# An antibody Fv against a Streptomycetaceae peptidoglycan-binding domain-containing protein

Target sequence: MRTLFTGITRKAGIAVAAAGIATGIMAGTATASTSAGWIGPGQTNNSHGVWCVQAAINASPVPTPILDEDGRYGSKTEAGIKAFQKYYHLTTNGKADGIVGPKTGNKVWDLDDNSTYCYTYVPTTY

Starting design: VH: EVQLVESGGGLMRPGGSLKLSCAASGFTISKHFMSWVRQTPEKRLEWVAYIEPKSGDTYYADTEKGRFTISRDNAKNTLYLQLSSLKIEDTAMYYCVRTRRRYRSFDYWGQGTSVTVSS VL: DIKMTQSPSSMYASLGERVTFTCKASQDIYDSVSWFQQRPGKSPKTLIYRASKLADGVPSRFSGSGSGQDYSLTISSLEYEDMGVYFCLQMFKLPPTFGGGTKLELK

This is the structural model for those sequences.
């Protein structure tokens, strides 16, 4: 791989994304980001969506430790989401709730390197 | 192949204005953080500004304090830096760089364009 | 702003020698550091990202290490083309800031 970005896309987590893209083409329907599952406490926390959130937080100017991009929702990822929400003023009633719905998801998607893949798994209004 | 080609530098007097351009090829600039970095005559490297992918939100070094404006033209795949109220200390080689914040680095640097401010 | 301190400003070494550059951050930067080489008259070139990852096309004699506030770049066996100035950069917190550089010269 000749770029830093292309080196990351070869990781095992990306292999699932490639299969998902092919399956969507065969089915004749694709999951739109407007129907993608939310991420956060009490949410389904689809591993592909969590990976996209982790990657976007790592790409952001938010001064947090680098998250493991493992697709697992845990306390470090939750803390990262809250810091991200505070930084971008993506709060509800003045509070960062740690929940990636369409409002936070729009910014996550804006920052993701692999935005075509992440459109399927991150809730947005786009 | 990724290429970044800066232009528009020159000799200026203090108080002047200048617009630098960076023509990008091999990738879509609106999908990446793009930065300007300058190198002073003393060879110090200083980050100047960047623009976020897609949203186009901008961030500036404090030393610029509203004198510089980073922007892009997505149709031309071109990054800009508008320099205003130029000072002698703005003398530098100005580099256009592709920024990979996820990797905490710059992955491609242009050749640079020279700005000299003297009275 | 996070200060990145590189010392000394110049370093002398012989071909084939192991050379180590150091960079100290004024606070923890959580591996958010990269290293660049600038050969005379050229643009900087990325060597290492995220403290220890080798950039594409960079010879394996280059390696990076460190954590917290203290980071290093090593050339395992110096070659003639390795002459130039080496810079570290933090990208943990805005603004991104560079170290002052260390010039590598032949003995």

In the starting model, CDR-H3 lies against a helical patch around the target's Ala55, Asn58 and Ala59, with the acidic Glu69 and Asp113 nearby. CDR-H2 meets Tyr88 and the helix carrying Lys107 to Leu111, while VL covers the proline-rich loop from Pro61 to Ile66.

All structures and binding outcomes here are computed; none comes from an experiment. Binder residues carry VH or VL and are numbered sequentially along each chain, without an antibody numbering scheme. Unprefixed residues belong to the target. Each variant is built on the running best, initially the starting design, and its swaps are kept only if predicted binding improves.

## CDR-H2 and CDR-H1

After VH p.Glu52Leu, p.Lys54His and p.Tyr59Thr, the binder is predicted to bind much more loosely, and the swaps are dropped. VH Glu52 packs and hydrogen-bonds with Tyr88 and forms a salt bridge with Lys107; leucine only packs on Leu111. VH His54 gives up Trp109 but finds the Asp112 backbone, and VH Thr59 loses a marginal contact. Removing a well-paired carboxylate plausibly contributes to the drop.

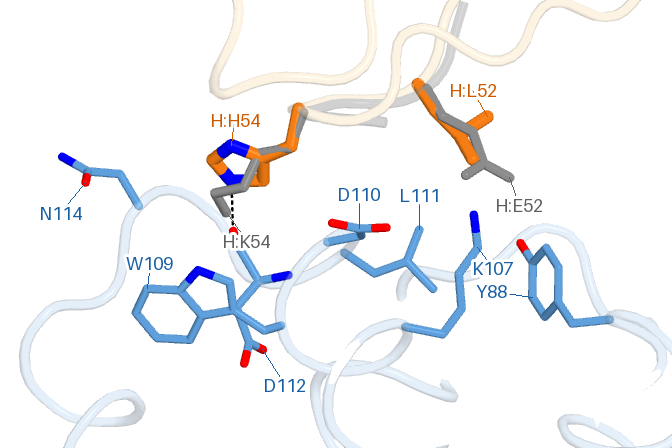
VH p.Lys54His and p.Glu52Leu near Tyr88, Lys107 and Trp109, with old side chains gray, new ones orange and target residues blue. Each close-up shows one of several predicted models, with close polar atoms joined by dashes; only those that persist from model to model count as bonds in the text.

The next variant carries VH p.Ser30Asn, p.His32Lys and p.Tyr59Val, and is a tighter predicted binder than the running best. The pose shifts, and VH Lys32 forms a salt bridge with Asp113, where histidine had no steady contact. VH Asn30 stays off the target and VH Val59 only grazes Tyr87. A long cation reaching an acidic residue is the likeliest explanation, though it is not isolated. All three swaps are carried forward.

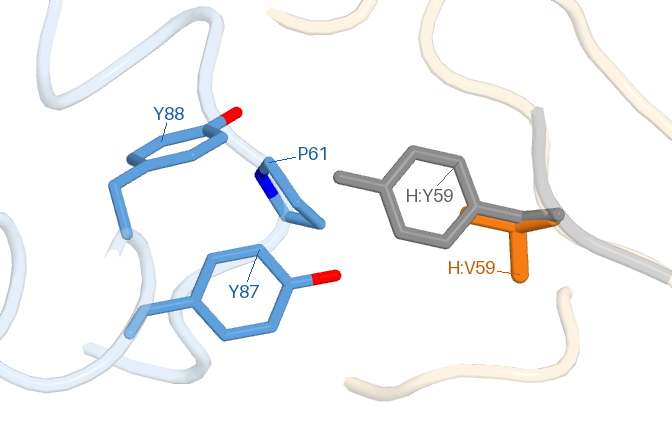
VH p.Tyr59Val beside Pro61, Tyr87 and Tyr88.

## CDR-H3 and the surrounding loops

For predicted binding, the combination of VH p.Asp57Ile, p.Val59Tyr and p.Arg104Lys is strongly detrimental. VH Ile57 gives up the salt bridge to Lys107, VH Tyr59 packs on Pro61, and VH Lys104 keeps arginine's contacts with the Asn58 backbone and Ile66. Elsewhere, VH Lys32 loses Asp113, VH Phe33 leaves Ala59 and VH Glu52 stops packing on Tyr88. The contacts do not reveal which swap causes these wider losses.

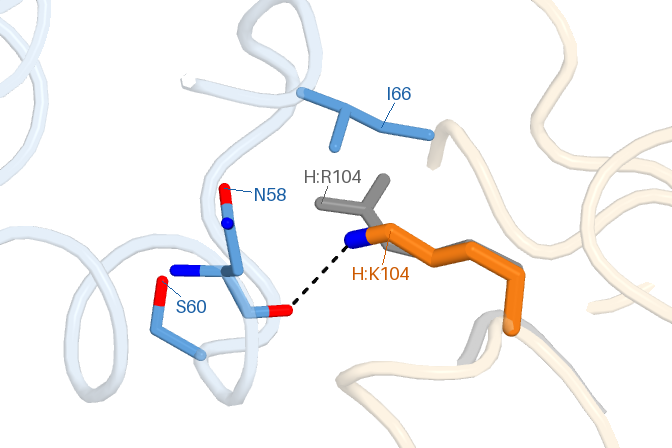
VH p.Arg104Lys near Asn58 and Ile66, with the old binder laid onto the new pose.

After VH p.Lys32His, p.Arg100Asn and p.Arg102Ser, the binder is expected to bind far more loosely. Each original residue forms a salt bridge with Asp113, and VH Arg102 also pairs with Glu69 and packs on Trp51, Ala55, Asn58 and Ala59. The replacements do none of this. The pose moves, bringing VH Glu52 close to the like-charged Asp110. Stripping so much positive charge from opposite the acidic patch probably unseats the binder.

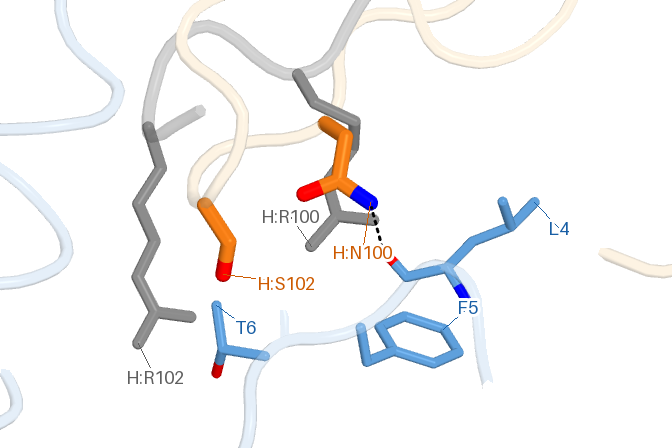
VH p.Arg102Ser and p.Arg100Asn near Leu4, Phe5 and Thr6, with the old binder laid onto the new pose.

With VH p.Pro53Asp, VH p.Arg102Lys and VL p.Phe92Ile under evaluation, the computed result is a much looser binder than the running best. No reliable pose emerges, so only the old contacts can be read. VH Pro53 packs on Leu111, a poor partner for aspartate, and VL Phe92 covers Pro63 and Thr64. Lysine keeps the charge of VH Arg102 but lacks its broad guanidinium group.

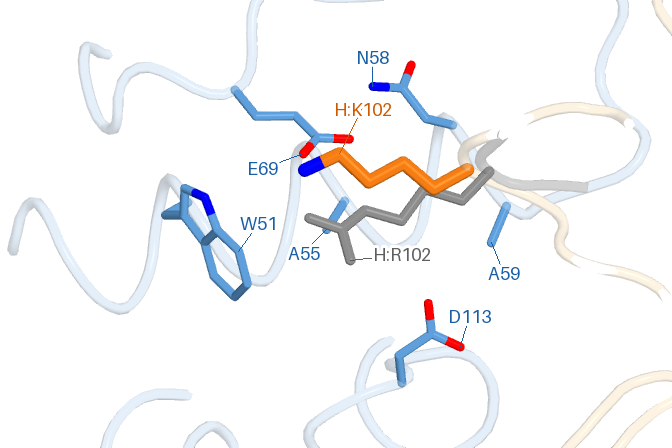
VH p.Arg102Lys near Asn58, Glu69 and Asp113, with the variant laid onto the earlier design's pose.

For binding to the target, VH p.Phe33Leu, p.Tyr50Ser and p.Pro53Leu are predicted to be highly detrimental. VH Phe33 packs on Ala59 and Leu111, VH Pro53 on Leu111, and VH Tyr50 brushes Pro61 and Tyr87. None of the replacements holds a steady contact. The shifted pose gains salt bridges to Asp110 and Glu69, but VH Lys32 loses Asp113 and VH Glu52 loses Tyr88. Shape seems to matter here as well as hydrophobicity.

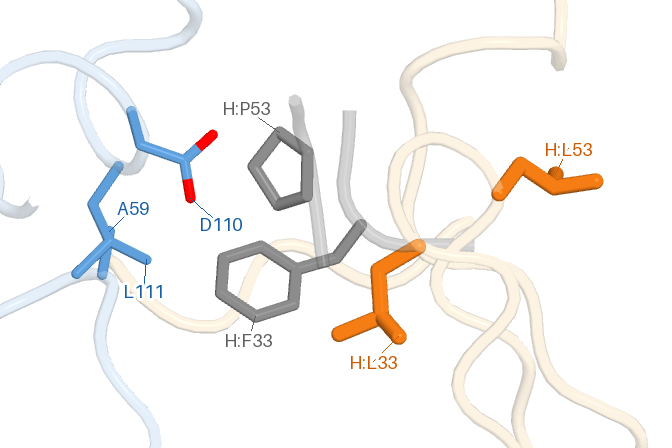
VH p.Phe33Leu and p.Pro53Leu near Ala59, Asp110 and Leu111.

After VH p.Phe33Gly, p.Arg101Asn and p.Arg104Lys, modelled binding is far weaker, and the binder cannot be placed with confidence. Glycine removes the ring covering Ala59 and Leu111. In the running best, VH Arg101 hydrogen-bonds to the backbone of Ala59 and Ser60 and packs on Pro61, while VH Arg104 holds the Asn58 backbone. Arginine suits exposed carbonyls, and these replacements may lack its reach or its spread of donors.

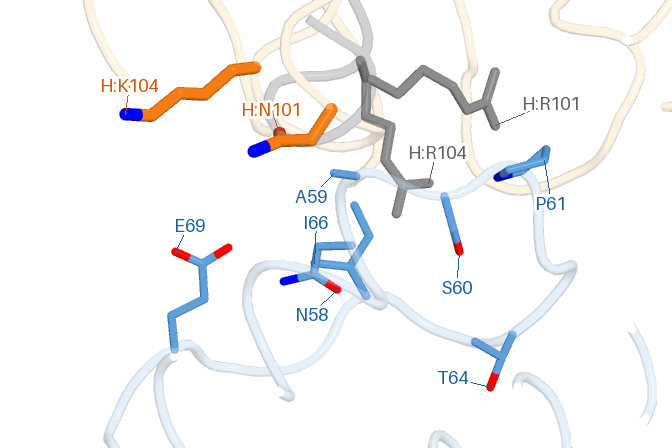
VH p.Arg101Asn and p.Arg104Lys near Asn58 to Pro61 and Ile66.

Next come VH p.Glu52Asp, p.Arg101Gln and p.Arg102Lys, giving a much looser predicted binder than the running best. The shorter VH Asp52 loses Tyr88 and only skims Lys107 and Leu111. In a shifted pose, VH Gln101 still packs but loses the backbone hydrogen bonds. VH Lys102 stays on the helix without pairing with Glu69 or Asp113. Keeping the charge appears insufficient when side-chain geometry changes.

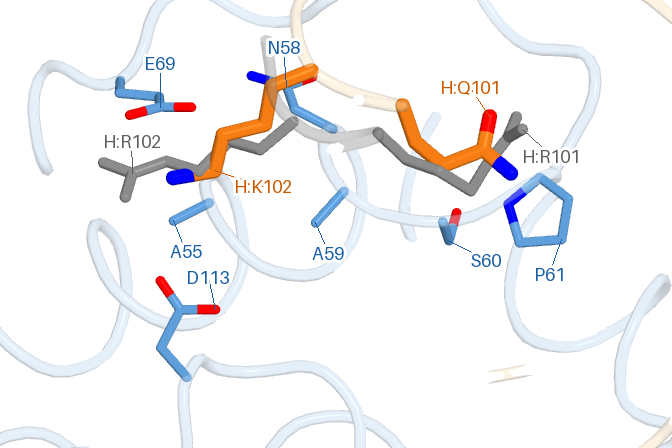
VH p.Arg102Lys and p.Arg101Gln near Ala59, Pro61, Glu69 and Asp113.

The effect of VH p.Tyr50Val, p.Lys54Asp and p.Arg104Phe on computed binding is severely detrimental, and the pose is unresolved. VH Lys54 normally packs on Trp109 and Asp110 and hydrogen-bonds to their backbone; aspartate would put negative charge beside an acidic stretch. Phenylalanine cannot donate the hydrogen bond that VH Arg104 makes to Asn58. VH Tyr50 has only glancing contacts to lose.

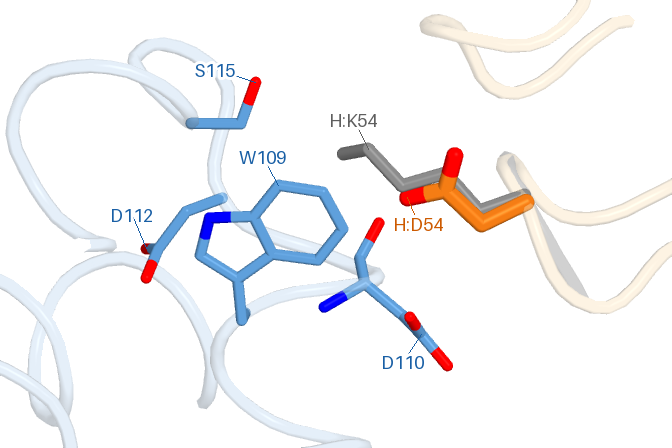
VH p.Lys54Asp near Trp109, Asp110 and Asp112, with the variant laid onto the earlier design's pose.

After VH p.Tyr50Arg, p.Arg101Gln and p.Arg102Ser, the binder is predicted to bind more loosely. VH Ser102 loses the helix packing and salt bridges, making only a backbone hydrogen bond with Asn58, and VH Gln101 again packs without hydrogen bonding. The pose shifts and VH Lys32 leaves Asp113. VH Arg50, however, packs on Pro61 and hydrogen-bonds to Tyr87, which may explain why this drop is milder than the earlier ones.

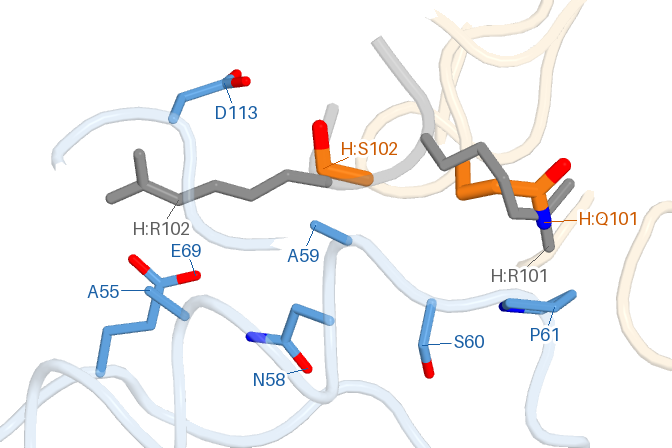
VH p.Arg102Ser and p.Arg101Gln near Asn58, Pro61, Glu69 and Asp113.

The variant with VH p.Phe33Asn, p.Arg101His and p.Arg102Phe is expected to be a far looser binder than the running best. Its placement is too uncertain to give new contacts. Asparagine is small and polar for the surface of Ala59 and Leu111, histidine has less reach toward the Ser60 backbone, and phenylalanine offers no charge to Glu69 or Asp113. Any of these could contribute.

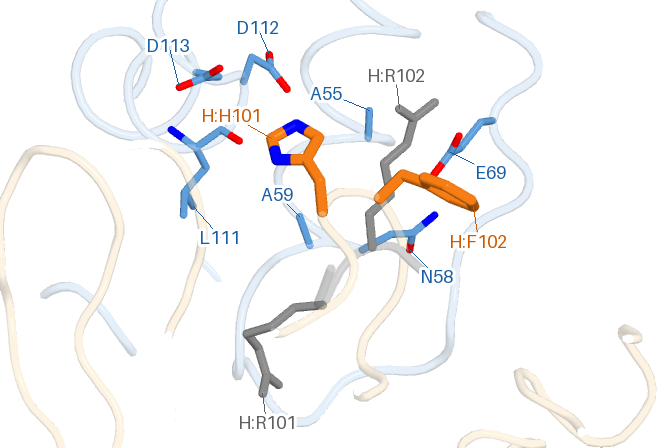
VH p.Arg102Phe and p.Arg101His near Ala59, Glu69 and Asp113.

## The Lys107 to Leu111 helix and the edges of the site

For predicted binding, VH p.Phe33Thr, p.Glu52Asn and p.Lys54Arg are markedly detrimental. VH Thr33 makes no lasting contact, VH Asn52 loses Tyr88 and Lys107, and VH Arg54 packs on Trp109 without lysine's backbone hydrogen bonds. As the pose shifts, VH Pro53 leaves Leu111 and VH Ser55 leaves Lys107. This suggests that the contacts along this helix support one another.

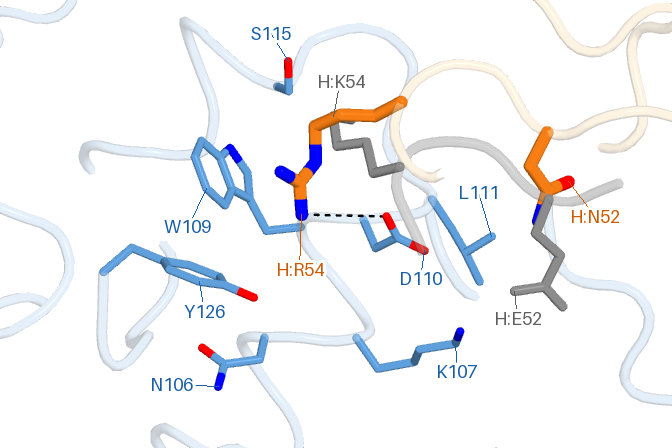
VH p.Lys54Arg and p.Glu52Asn near Lys107, Trp109, Asp110 and Leu111.

After VH p.Asp57Thr, VH p.Arg102Ile and VL p.Ser32Tyr, the binder is predicted to bind far more loosely, with no trustworthy pose. The swaps remove the charge facing Lys107, replace the arginine spanning Glu69 and Asp113 with a branched hydrocarbon, and add bulk where serine just reaches Ile66. VH Arg102 has the most extensive contacts to lose, making its replacement the main suspect.

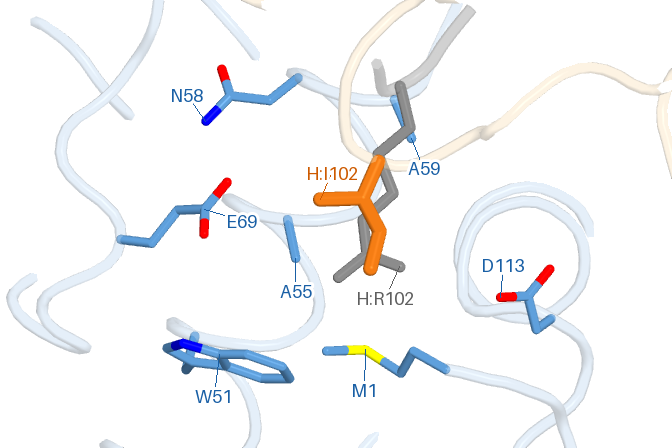
VH p.Arg102Ile near Trp51, Ala55, Glu69 and Asp113.

Evaluating VH p.Phe33Leu, VH p.Ser55His and VL p.Asp31Asn gives a much looser modelled binder than the running best. VH Leu33 loses Leu111 and scarcely reaches Ala59. VH His55 trades serine's hydrogen bond to Lys107 for a faint contact with Asp110, and VH Arg104 loses the Asn58 backbone. VL Asn31 grazes Ile66 as aspartate does, so the VH swaps look the likelier causes.

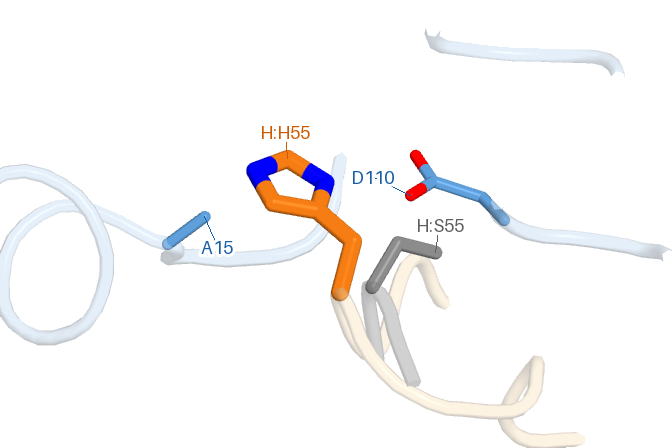
VH p.Ser55His near Ala15 and Asp110, with the old binder laid onto the new pose.

For binding to the target, VH p.Phe33Met, p.Ser55Trp and p.Arg100His are computed to be very detrimental. The model does not settle on a pose. Methionine lacks the flat ring that covers Ala59 and Leu111, tryptophan is bulky where serine hydrogen-bonds to Lys107, and histidine is unlikely to keep the salt bridge with Asp113. Their separate effects cannot be told apart.

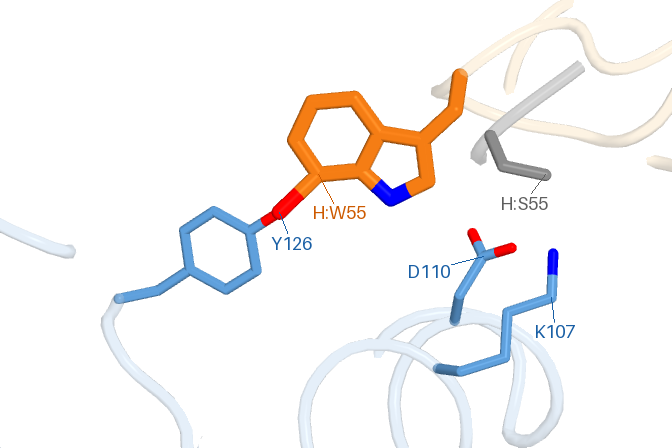
VH p.Ser55Trp near Lys107, Asp110 and Tyr126.

After VH p.Asp57Ile, VH p.Arg100Asn and VL p.Leu94Tyr, the binder is predicted to bind more tightly, and all three swaps are carried forward. VH Ile57 gives up the salt bridge to Lys107, and VH Asn100 the one to Asp113, but VH Glu52, VH Lys32 and VH Arg102 still serve those partners. VL Tyr94 packs on Pro61 as leucine did. VH Phe33 now reaches Pro61 too, while VH Arg101 and VH Arg104 gain hydrogen bonds to the backbone of Val62 and Thr64. Aromatic rings stack well on proline, so a closer fit to this loop may explain the gain. Both VH swaps appeared in variants with weaker predicted binding, so their companions seem to matter.

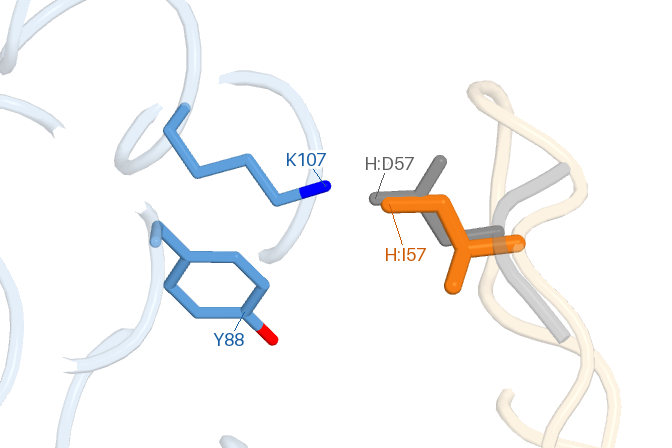
VH p.Asp57Ile beside Tyr88 and Lys107.

With VH p.Lys32His, p.Ile57Asp and p.Thr99Glu, the result is a looser predicted binder than the running best, and the swaps are dropped. VH Asp57 restores the salt bridge to Lys107, but VH His32 loses the one to Asp113, and VH Glu99 has no steady contact. In the shifted pose, VH Pro53 leaves Leu111 and VH Arg101 leaves Val62. The regained ion pair apparently cannot offset these losses.

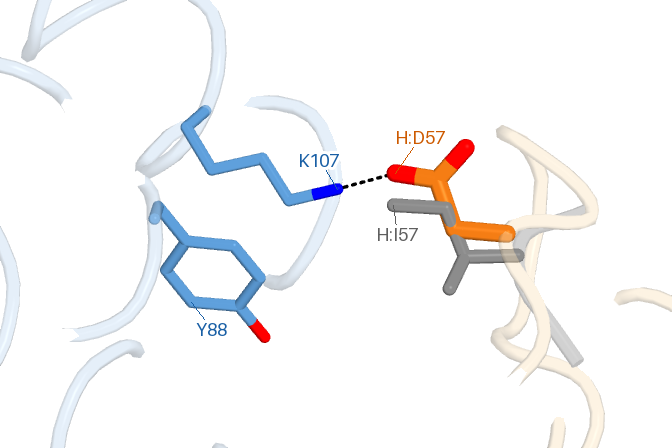
VH p.Ile57Asp beside Tyr88 and Lys107.

## What the target wants

The best design overall carries VH p.Ser30Asn, p.His32Lys, p.Asp57Ile, p.Tyr59Val and p.Arg100Asn with VL p.Leu94Tyr. It has a confidently modelled interface and is predicted to bind far better than the starting design.

Final design: VH: EVQLVESGGGLMRPGGSLKLSCAASGFTINKKFMSWVRQTPEKRLEWVAYIEPKSGITVYADTEKGRFTISRDNAKNTLYLQLSSLKIEDTAMYYCVRTNRRYRSFDYWGQGTSVTVSS VL: DIKMTQSPSSMYASLGERVTFTCKASQDIYDSVSWFQQRPGKSPKTLIYRASKLADGVPSRFSGSGSGQDYSLTISSLEYEDMGVYFCLQMFKYPPTFGGGTKLELK

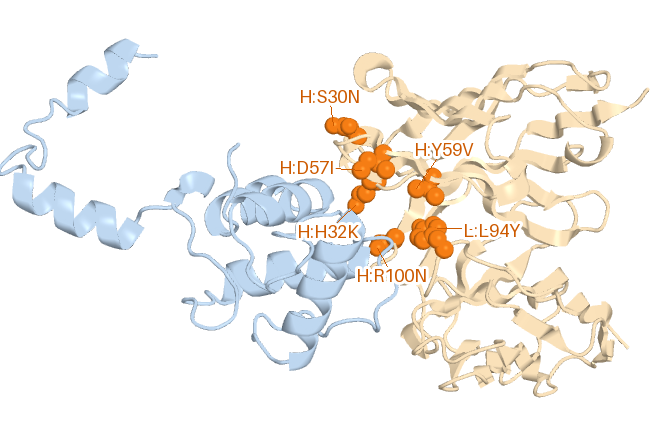
The whole final complex, with the target pale blue, the binder pale orange and side chains that differ from the start as orange spheres.

Because swaps always come in groups, the preferences at single positions are inferences. The predictions favor long cations at the acidic patch: VH Arg102 lying on the helix and pairing with Glu69 and Asp113, and VH Lys32 joining it at Asp113. They favor VH Arg101 and VH Arg104 as donors to the backbone of the proline-rich loop, with aromatic rings at VH Phe33, VL Tyr30, VL Phe92 and VL Tyr94 covering its prolines.

Along the Lys107 helix, they favor VH Glu52 reaching Tyr88 and Lys107, VH Pro53 and VH Phe33 against Leu111, VH Lys54 at the backbone of Trp109 and Asp110, and a small hydroxyl at VH Ser55. Charges at VH positions 57 and 100 appear dispensable.

The predictions argue against losing the ring of VH Phe33, adding bulk at VH Ser55, placing an acid beside Asp110, or replacing VH Glu52, VH Arg101, VH Arg102 or VH Arg104, even with similar residues.